Designing a minibinder against a Pasteurella multocida HAD family phosphatase

The target is a HAD family phosphatase from Pasteurella multocida, possibly a single domain of it. Its site consists of two largely hydrophobic strands and the helices and loops around them.

Target sequence: MLGLYELLHFLKARHIKMAVATSSFPKIIQAVFDKLKLWGYFILQCSADDEQLGKPHPAVYLKTIQKLGISSKECLVIEDSIVGLIAAKAANLRTFIVNTHYQNAQFAIADARLPTRLDVIKKLEDD

Starting binder, 63 residues: MIRAVIYAMPNYSQVEIRDEDKALAAMRELDAKGLLYVVKKEPDGTYVIVAPDEGFRIARRYR

This is the structural model for those sequences.
């Protein structure tokens, strides 16, 4: 997962709050966080209440911004999938696509399309 | 001004494999391909493999 920890460190140093949006059950997320050593970065972990409301339905993102208590205009979503991009845009969130296929036309509705998380850092530094 | 970042986790799915030899074979293929997964052995001997995308598809073939 290229650039994941670099991005997390960059955001933490700038006191930017970090949340996880996921379709996975809590036990699965716990196992992943243990494996990837993600404890200590995220203040919030949200999943959709109903699996029928999974991406591309915006429910997980709407729940996440509600729980964060921060204006949606001050939130950025980092996504790697088309269904996630559709979900985030449906929630009216600024969304960057980050994956190796970022130039594919299906991602055109993203606010930025970037190949790596290191490029997210560069883009945020330029803003 | 950005005050929060919401990170999308890949969609992780789980596969239950009751046959130990099949579960070990699945893990060997995942290891050989360098794919991320987590494994848990249930008290009844069932292996639960948790993986995203390609890893899930591979593990599912061994059910």
């Amino acid at each position: 997962m290229l650039g994941l920890y670099e991005l997390l460190h960059f955001l933490k140093a700038r006191h930017i709050k970090m949340a996880v949006a996921t379709s996975s059950f809590p036990k699965i997320i716990q196992a992943v966080f243990d494996k990837l050593k993600l404890w200590g970065y995220f203040i919030l972990q949200c999943s959709a209440d109903d699996e029928q409301l999974g991406k591309p339905h915006p429910a997980v993102y709407l729940k996440t911004i509600q729980k964060l208590g921060i204006s949606s205009k001050e939130c950025l979503v980092i996504e790697d999938s088309i269904v996630g991009l559709i979900a985030a845009k449906a929630a009216n969130l600024r969304t960057f696509i980050v994956n190796t296929h970022y130039q594919n036309a299906q991602f055109a509705i993203a606010d930025a399309r970037l190949p790596t998380r290191l490029d997210v850092i560069k883009k945020l530094e330029d803003d | 001004m950005i005050r929060a970042v919401i990170y999308a986790m890949p969609n992780y799915s789980q596969v239950e494999i009751r046959d130990e030899d099949k579960a070990l074979a699945a893990m060997r293929e995942l290891d050989a391909k360098g794919l991320l997964y987590v494994v848990k052995k249930e008290p009844d001997g069932t292996y639960v493999i948790v993986a995203p995308d390609e890893g899930f598809r591979i593990a599912r073939r061994y059910r």

The binder's first strand lies between the two target strands, making backbone hydrogen bonds to target Lys17, Ala19 and Ala21 on one side and Glu74, Leu76 and Ile78 on the other. Side chains alternate along a strand, so binder positions 5 and 7 face one way and position 6 the other.

All structures and binding changes here are computed rather than measured. Each round mutates the working design, meaning the best binder so far, and its mutations carry forward only if the prediction improves.

With Arg3→Val + Tyr7→Lys introduced in round 1, predicted affinity falls. Binder Arg3 had formed a salt bridge with target Glu74, and Tyr7 had hydrogen-bonded to target Arg117. The variant cannot be placed reliably, so the cost of losing these bonds is only an inference.

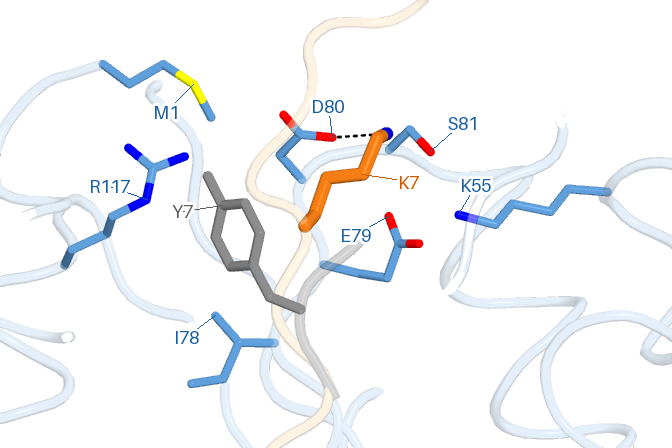
Tyr7→Lys near target Ile78 and Arg117, with the old side chain gray, the new one orange and target residues blue. Throughout, dashed lines are the polar contacts of just the one model drawn; a bond that most other predictions lack is treated as absent in the text.

In round 2, Val5→Phe + Tyr7→Phe + Leu36→Phe + Tyr47→His gives a predicted affinity gain and becomes the working design. Binder Phe5 keeps target Leu11, Leu76 and Ile78 while reaching Val120 and Leu124. Binder Phe7 gives up the bond to target Arg117 and settles against target Leu7, Leu8, Leu11 and Met18. Binder Phe36 keeps the same partners, and His47 has no lasting target contact. Fuller hydrophobic packing along the strand probably helps, though no mutation is isolated.

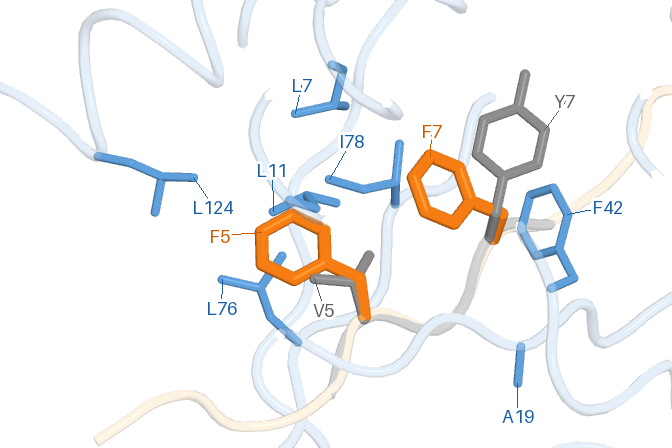
Tyr7→Phe and Val5→Phe among target Leu11, Phe42, Ile78 and Leu124.

Round 3's Ile6→Lys + Pro10→Thr + Phe36→Tyr variant is predicted to bind far less tightly. Binder Ile6 had occupied a pocket lined by target Tyr61, Thr64, Leu68, Cys75 and Val77. No trustworthy arrangement emerges for the variant, but burying a charge there would plausibly be costly.

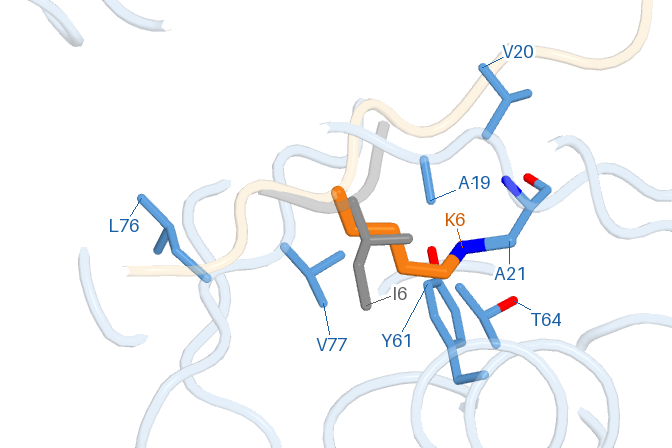
Ile6→Lys beside target Tyr61, Thr64 and Val77.

With Ile2→Val + Phe7→Lys in round 4, modelled affinity drops. Binder Lys7 keeps its backbone bonds but leaves most of the ring's hydrophobic partners and approaches target Arg117, where like charges probably repel. Binder Val2 trades target Glu74 for Ile16.

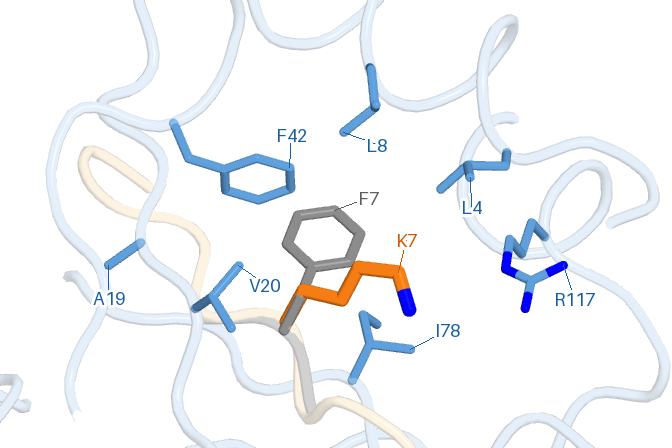
Phe7→Lys near target Leu4, Phe42 and Arg117.

In round 5, Met1→Gly + Pro10→Tyr + Phe36→Tyr brings a predicted affinity loss. All three sit in binder loops. Tyr10 gains packing against target Asp80, Tyr36 loses target Lys35, and position 1 remains marginal. The lost contact or the loss of proline's rigidity could be responsible.

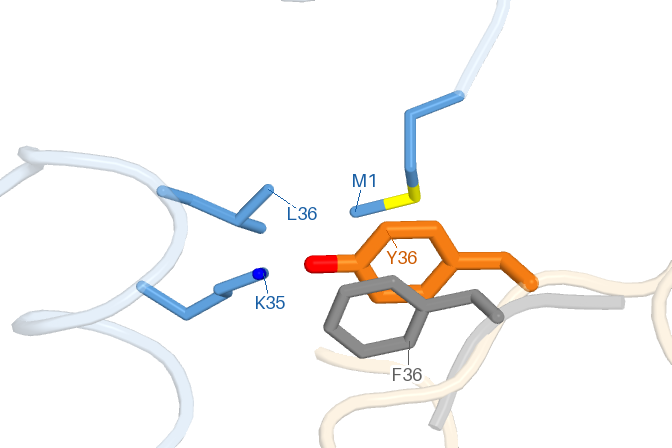
Phe36→Tyr beside target Met1, Lys35 and Leu36.

Round 6's Phe5→Gly + Ile6→Val + Phe7→Tyr variant is expected to bind less tightly. Glycine removes all side-chain packing at binder position 5, the shorter Val6 loses target Leu68, Cys75 and Val77, and binder Tyr7 turns back to target Arg117. The backbone bonds survive, suggesting that strand pairing needs the support of well-fitted side chains.

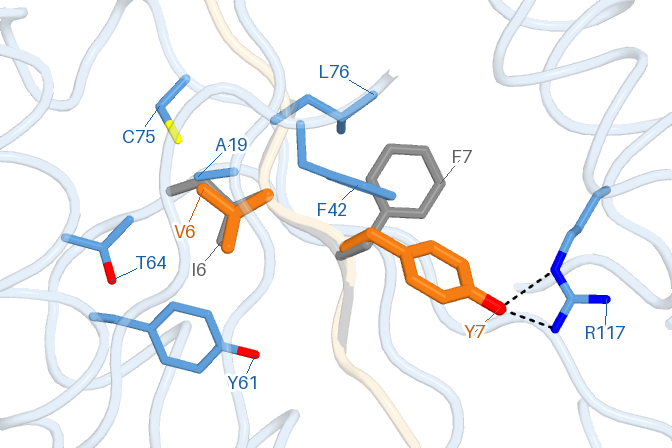
Ile6→Val and Phe7→Tyr with target Phe42, Tyr61, Thr64 and Arg117.

With Gln14→Met + Val50→Ile in round 7, predicted affinity rises, and both join the working design. On the binder's second strand, Gln14 had only grazed target Ile28, whereas methionine rests against target Lys27 and Ile28. Its flexible, nonpolar chain may better suit this helix surface, including the lysine's hydrocarbon stem. Binder Ile50 makes only light contact, but binder Val38 gains target Val32, so either mutation could contribute.

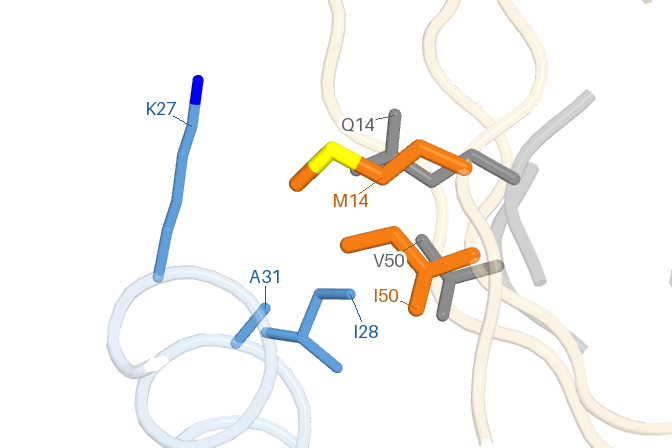
Gln14→Met and Val50→Ile near target Lys27, Ile28 and Ala31.

In round 8, Arg3→Met + Phe5→Val + Ile6→Tyr + Pro10→Ser gives a large predicted affinity loss. The salt bridge to target Glu74 disappears, and binder Val5 falls short of target Leu124. Binder Tyr6 adds target Ala19, Ile65 and Leu93, but touching more residues need not mean fitting better: the ring may crowd the pocket.

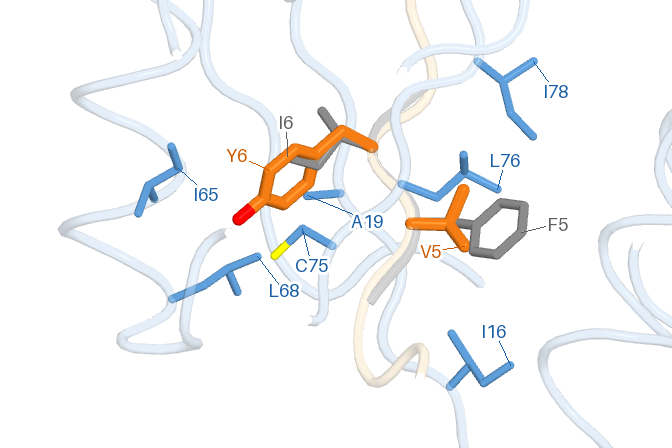
Ile6→Tyr and Phe5→Val among target Ile65, Leu68, Leu76 and Ile78.

Round 9's Asn11→Asp + Phe36→Asp variant is predicted to bind much more weakly. Binder Phe36 had lain against target Lys35 and Leu36, while aspartate merely brushes target Met1. Binder position 11 stays peripheral. A short, charged side chain seems a poor cover for this patch, even with a lysine nearby.

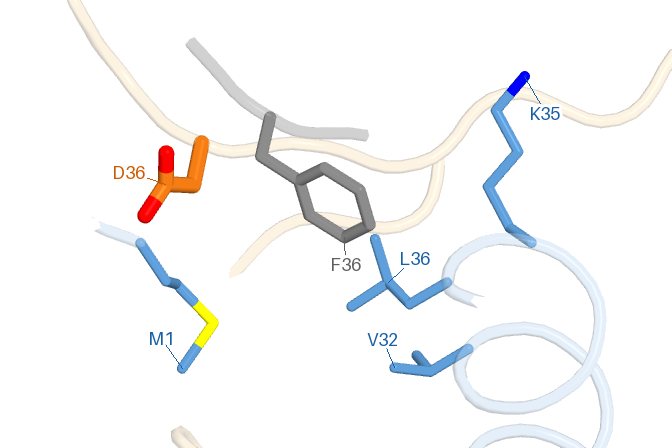
Phe36→Asp near target Met1, Val32, Lys35 and Leu36.

With Phe5→Tyr + Met9→Leu in round 10, computed affinity declines. Binder Tyr5 keeps the ring's partners and adds target Ile16, but brings a hydroxyl into nonpolar surroundings. In the following binder loop, Leu9 loses methionine's reach to target Ile29 and Val32. Either change could account for the decline.

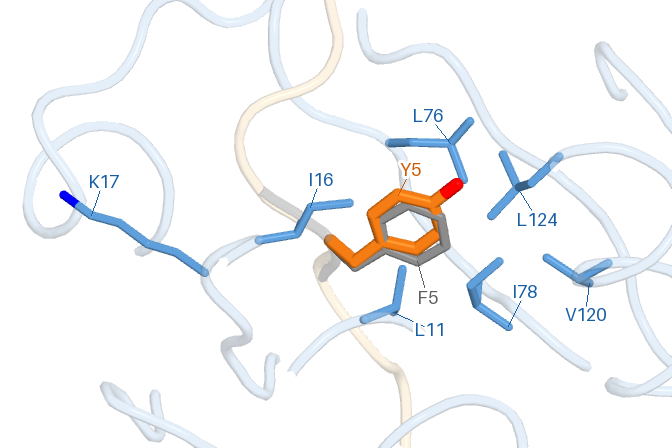
Phe5→Tyr among target Leu11, Ile16, Leu76 and Leu124.

In round 11, Ala4→His + Phe7→Ile + Tyr12→Leu + Lys40→His produces a steep predicted affinity loss. All four binder positions had touched the target, with Ala4 against target Lys17, Tyr12 against target Ile28 and Val32, and Lys40 against target Ala31. The new complex is too uncertain to reveal which change matters.

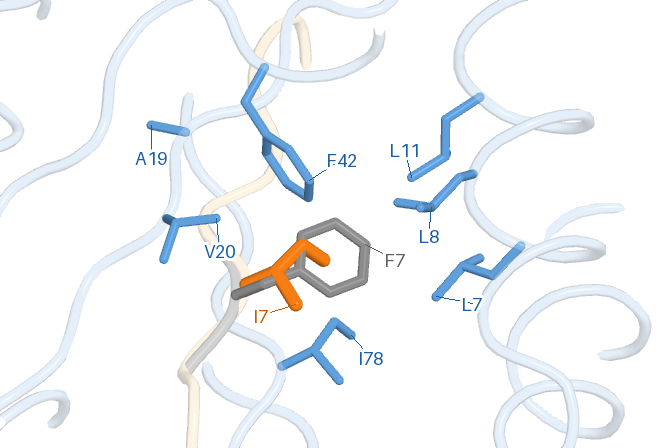
Phe7→Ile among target Leu7, Leu8, Leu11 and Phe42.

Round 12's Ile6→Val + Pro10→Thr + Ile50→Val variant is expected to bind far less tightly. Binder Val6 again loses target Leu68, Cys75 and Val77, and binder Val38 loses target Val32. An underfilled pocket probably contributes, but valine accompanied a smaller loss in round 6, so the lightly contacting binder positions 10 and 50 may matter too.

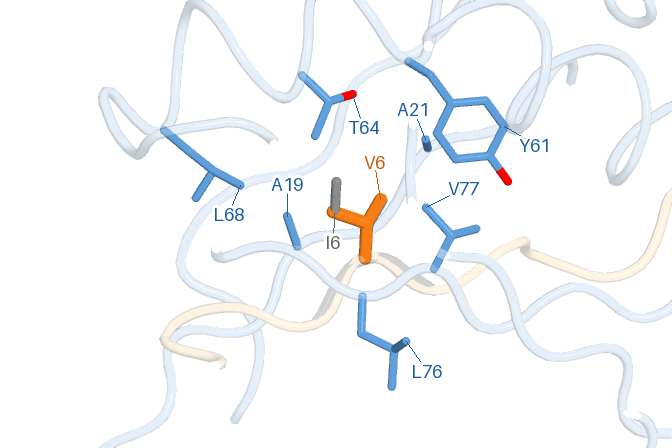
Ile6→Val beside target Tyr61, Thr64, Leu68 and Val77.

With Phe5→Val + Phe7→Tyr + Met14→His + Val39→Ala in round 13, predicted affinity falls. Binder Val5 loses target Leu124, Tyr7 exchanges several hydrophobic partners for the bond to target Arg117, and His14 only skims target Ile28. Binder position 39 stays off the interface. The restored hydrogen bond apparently cannot repay the lost packing.

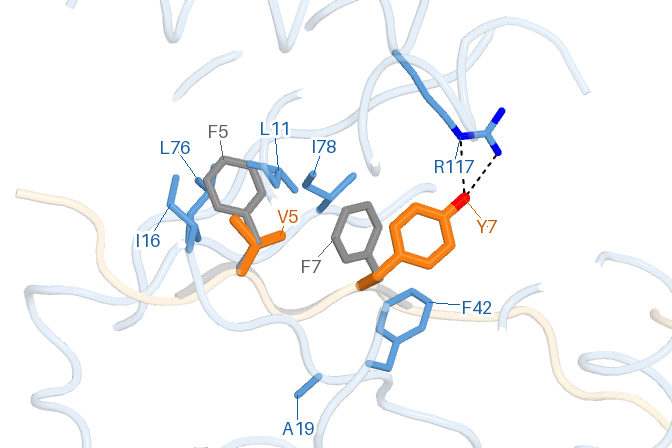
Phe7→Tyr and Phe5→Val with target Leu11, Phe42, Ile78 and Arg117.

In round 14, Phe5→Leu + Phe7→Tyr + Phe36→Leu gives a large loss in modelled affinity. Binder Leu5 loses target Leu76 and Leu124, Tyr7 again faces target Arg117, and binder Leu36 leaves target Lys35 and Leu36 for target Met1. Thinner packing in three places is the likely explanation.

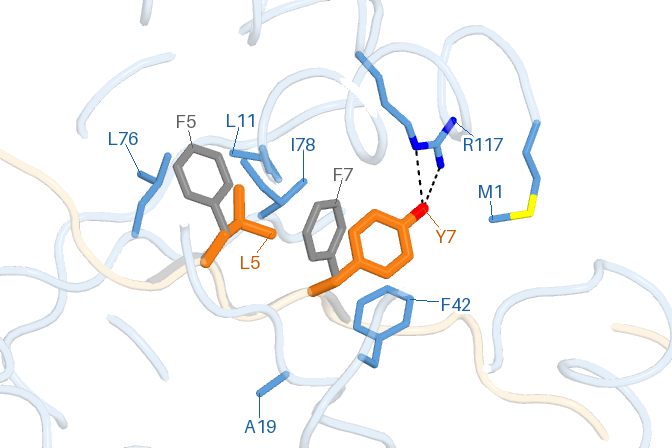
Phe7→Tyr and Phe5→Leu near target Leu11, Phe42, Leu76 and Arg117.

Round 15's Ile6→Leu + Phe36→Leu variant is predicted to bind much less tightly. Binder Leu6 loses target Leu68, and binder Leu36 loses target Lys35. Both mutations remain hydrophobic, which points to shape. Isoleucine branches nearer the backbone than leucine and generally favors strands, although its role cannot be separated here from that of the missing ring.

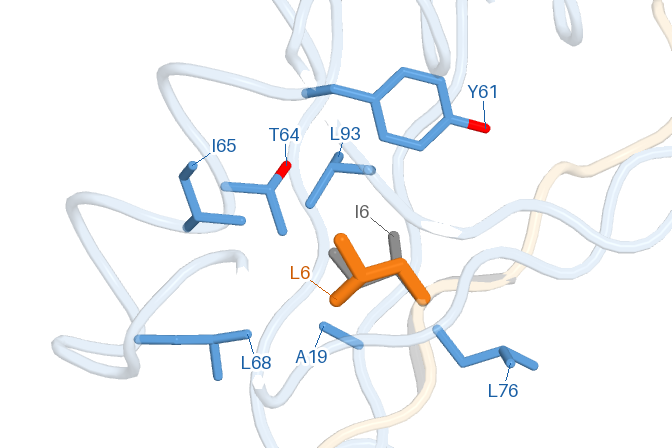
Ile6→Leu among target Tyr61, Thr64, Ile65 and Leu68.

With Met1→Ser + Pro52→Ser + Gly55→Ala in round 16, predicted affinity rises, and all three enter the working design. Binder position 1 still only grazes target Glu74, and the other two make no steady contact. Binder Phe36 gains target Met1, but the contacts do not really explain the result. Alanine in place of glycine might steady the binder's second helix.

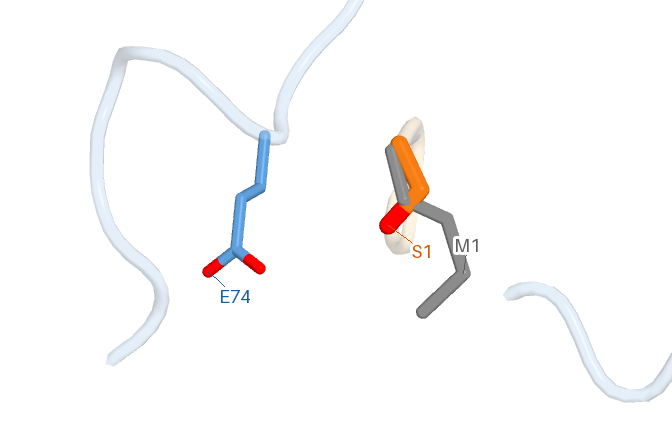
Met1→Ser near target Glu74.

In round 17, Phe5→Ile + Ile6→Tyr + Pro10→Thr + Tyr37→Trp brings a large predicted affinity loss. Binder Ile5 loses target Leu124, while Tyr6 extends to target Ile65 and Leu93. The two loop mutations stay at the fringe. As in round 8, one face of the strand may be underfilled and the other crowded.

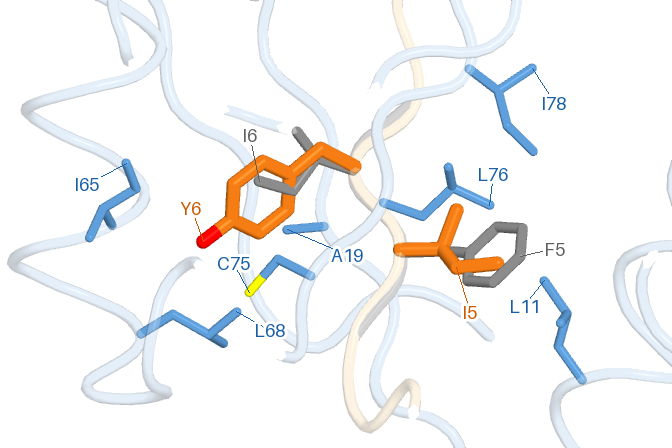
Ile6→Tyr and Phe5→Ile with target Leu11, Ile65, Leu68 and Ile78.

Round 18's Phe5→Trp + Ile6→Phe + Ala8→Tyr variant is expected to bind far more weakly. Each larger side chain touches more of the target, and binder Tyr8 hydrogen-bonds to target Arg117. Meanwhile binder Arg3 loses target Ile70 and binder Lys40 loses target Ala31, hinting that the added bulk disturbs how the binder sits.

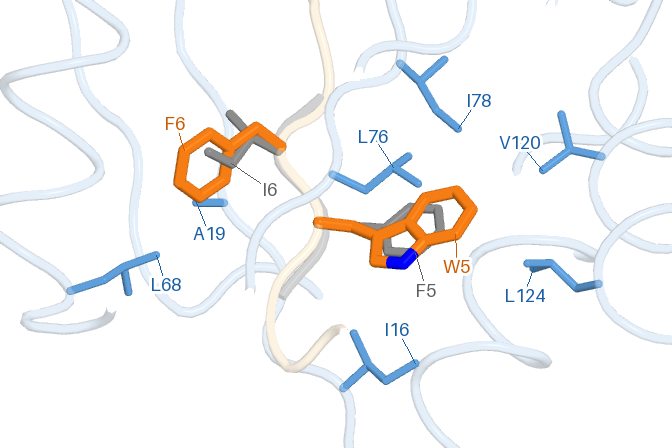
Ile6→Phe and Phe5→Trp among target Ile16, Leu68, Val120 and Leu124.

With Phe5→Leu + Phe36→Tyr in round 19, predicted affinity falls sharply. Binder Leu5 no longer reaches target Leu124, and binder Tyr36 keeps target Leu36 but loses Met1, Val32 and Lys35. Reduced nonpolar packing at either position could be the cause.

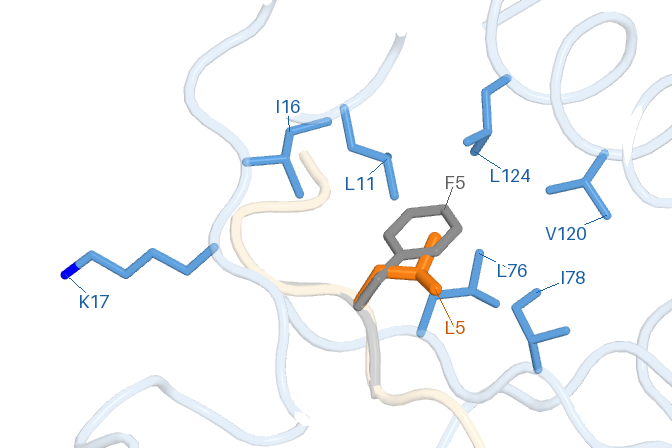
Phe5→Leu among target Leu11, Leu76, Ile78 and Leu124.

The best design overall comes from round 16 and carries Met1→Ser + Val5→Phe + Tyr7→Phe + Gln14→Met + Leu36→Phe + Tyr47→His + Val50→Ile + Pro52→Ser + Gly55→Ala. Its interface is modelled with confidence, and its predicted binding is far better than the starting binder's.

Final sequence: SIRAFIFAMPNYSMVEIRDEDKALAAMRELDAKGLFYVVKKEPDGTHVIIASDEAFRIARRYR

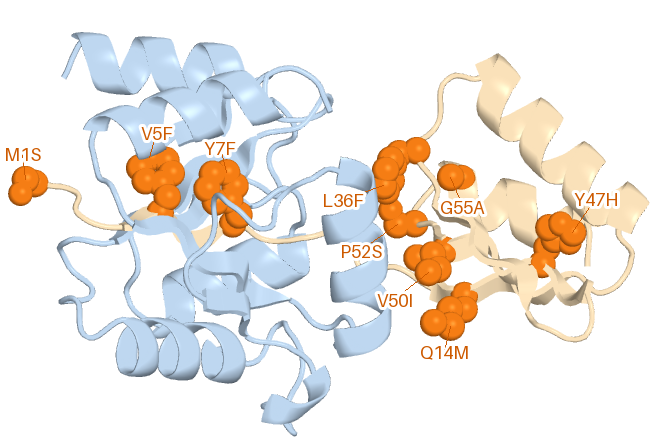
The whole final complex, with the target pale blue, the binder pale orange and side chains that differ from the start as orange spheres.

The predictions favor a binder strand that pairs with both target strands and fills the hydrophobic space on each face. Binder Phe5 reaches toward target Leu124, Phe7 sits by target Leu11 and Phe42, and Ile6 fits the pocket around target Tyr61 and Leu68. Around this core, they favor binder Arg3 pairing with target Glu74, and nonpolar or aromatic side chains (binder Met9, Tyr12, Met14, Phe36 and Val38) covering the target helix from Lys27 to Leu36.

Because mutations always come in groups, preferences at single positions remain inferences. The predictions argue against charge at binder positions 6, 7 and 36, against smaller side chains or added hydroxyls at 5, 7 and 36, and against replacing Pro10. At binder position 6 they favor isoleucine's particular shape over shorter, differently branched or aromatic side chains.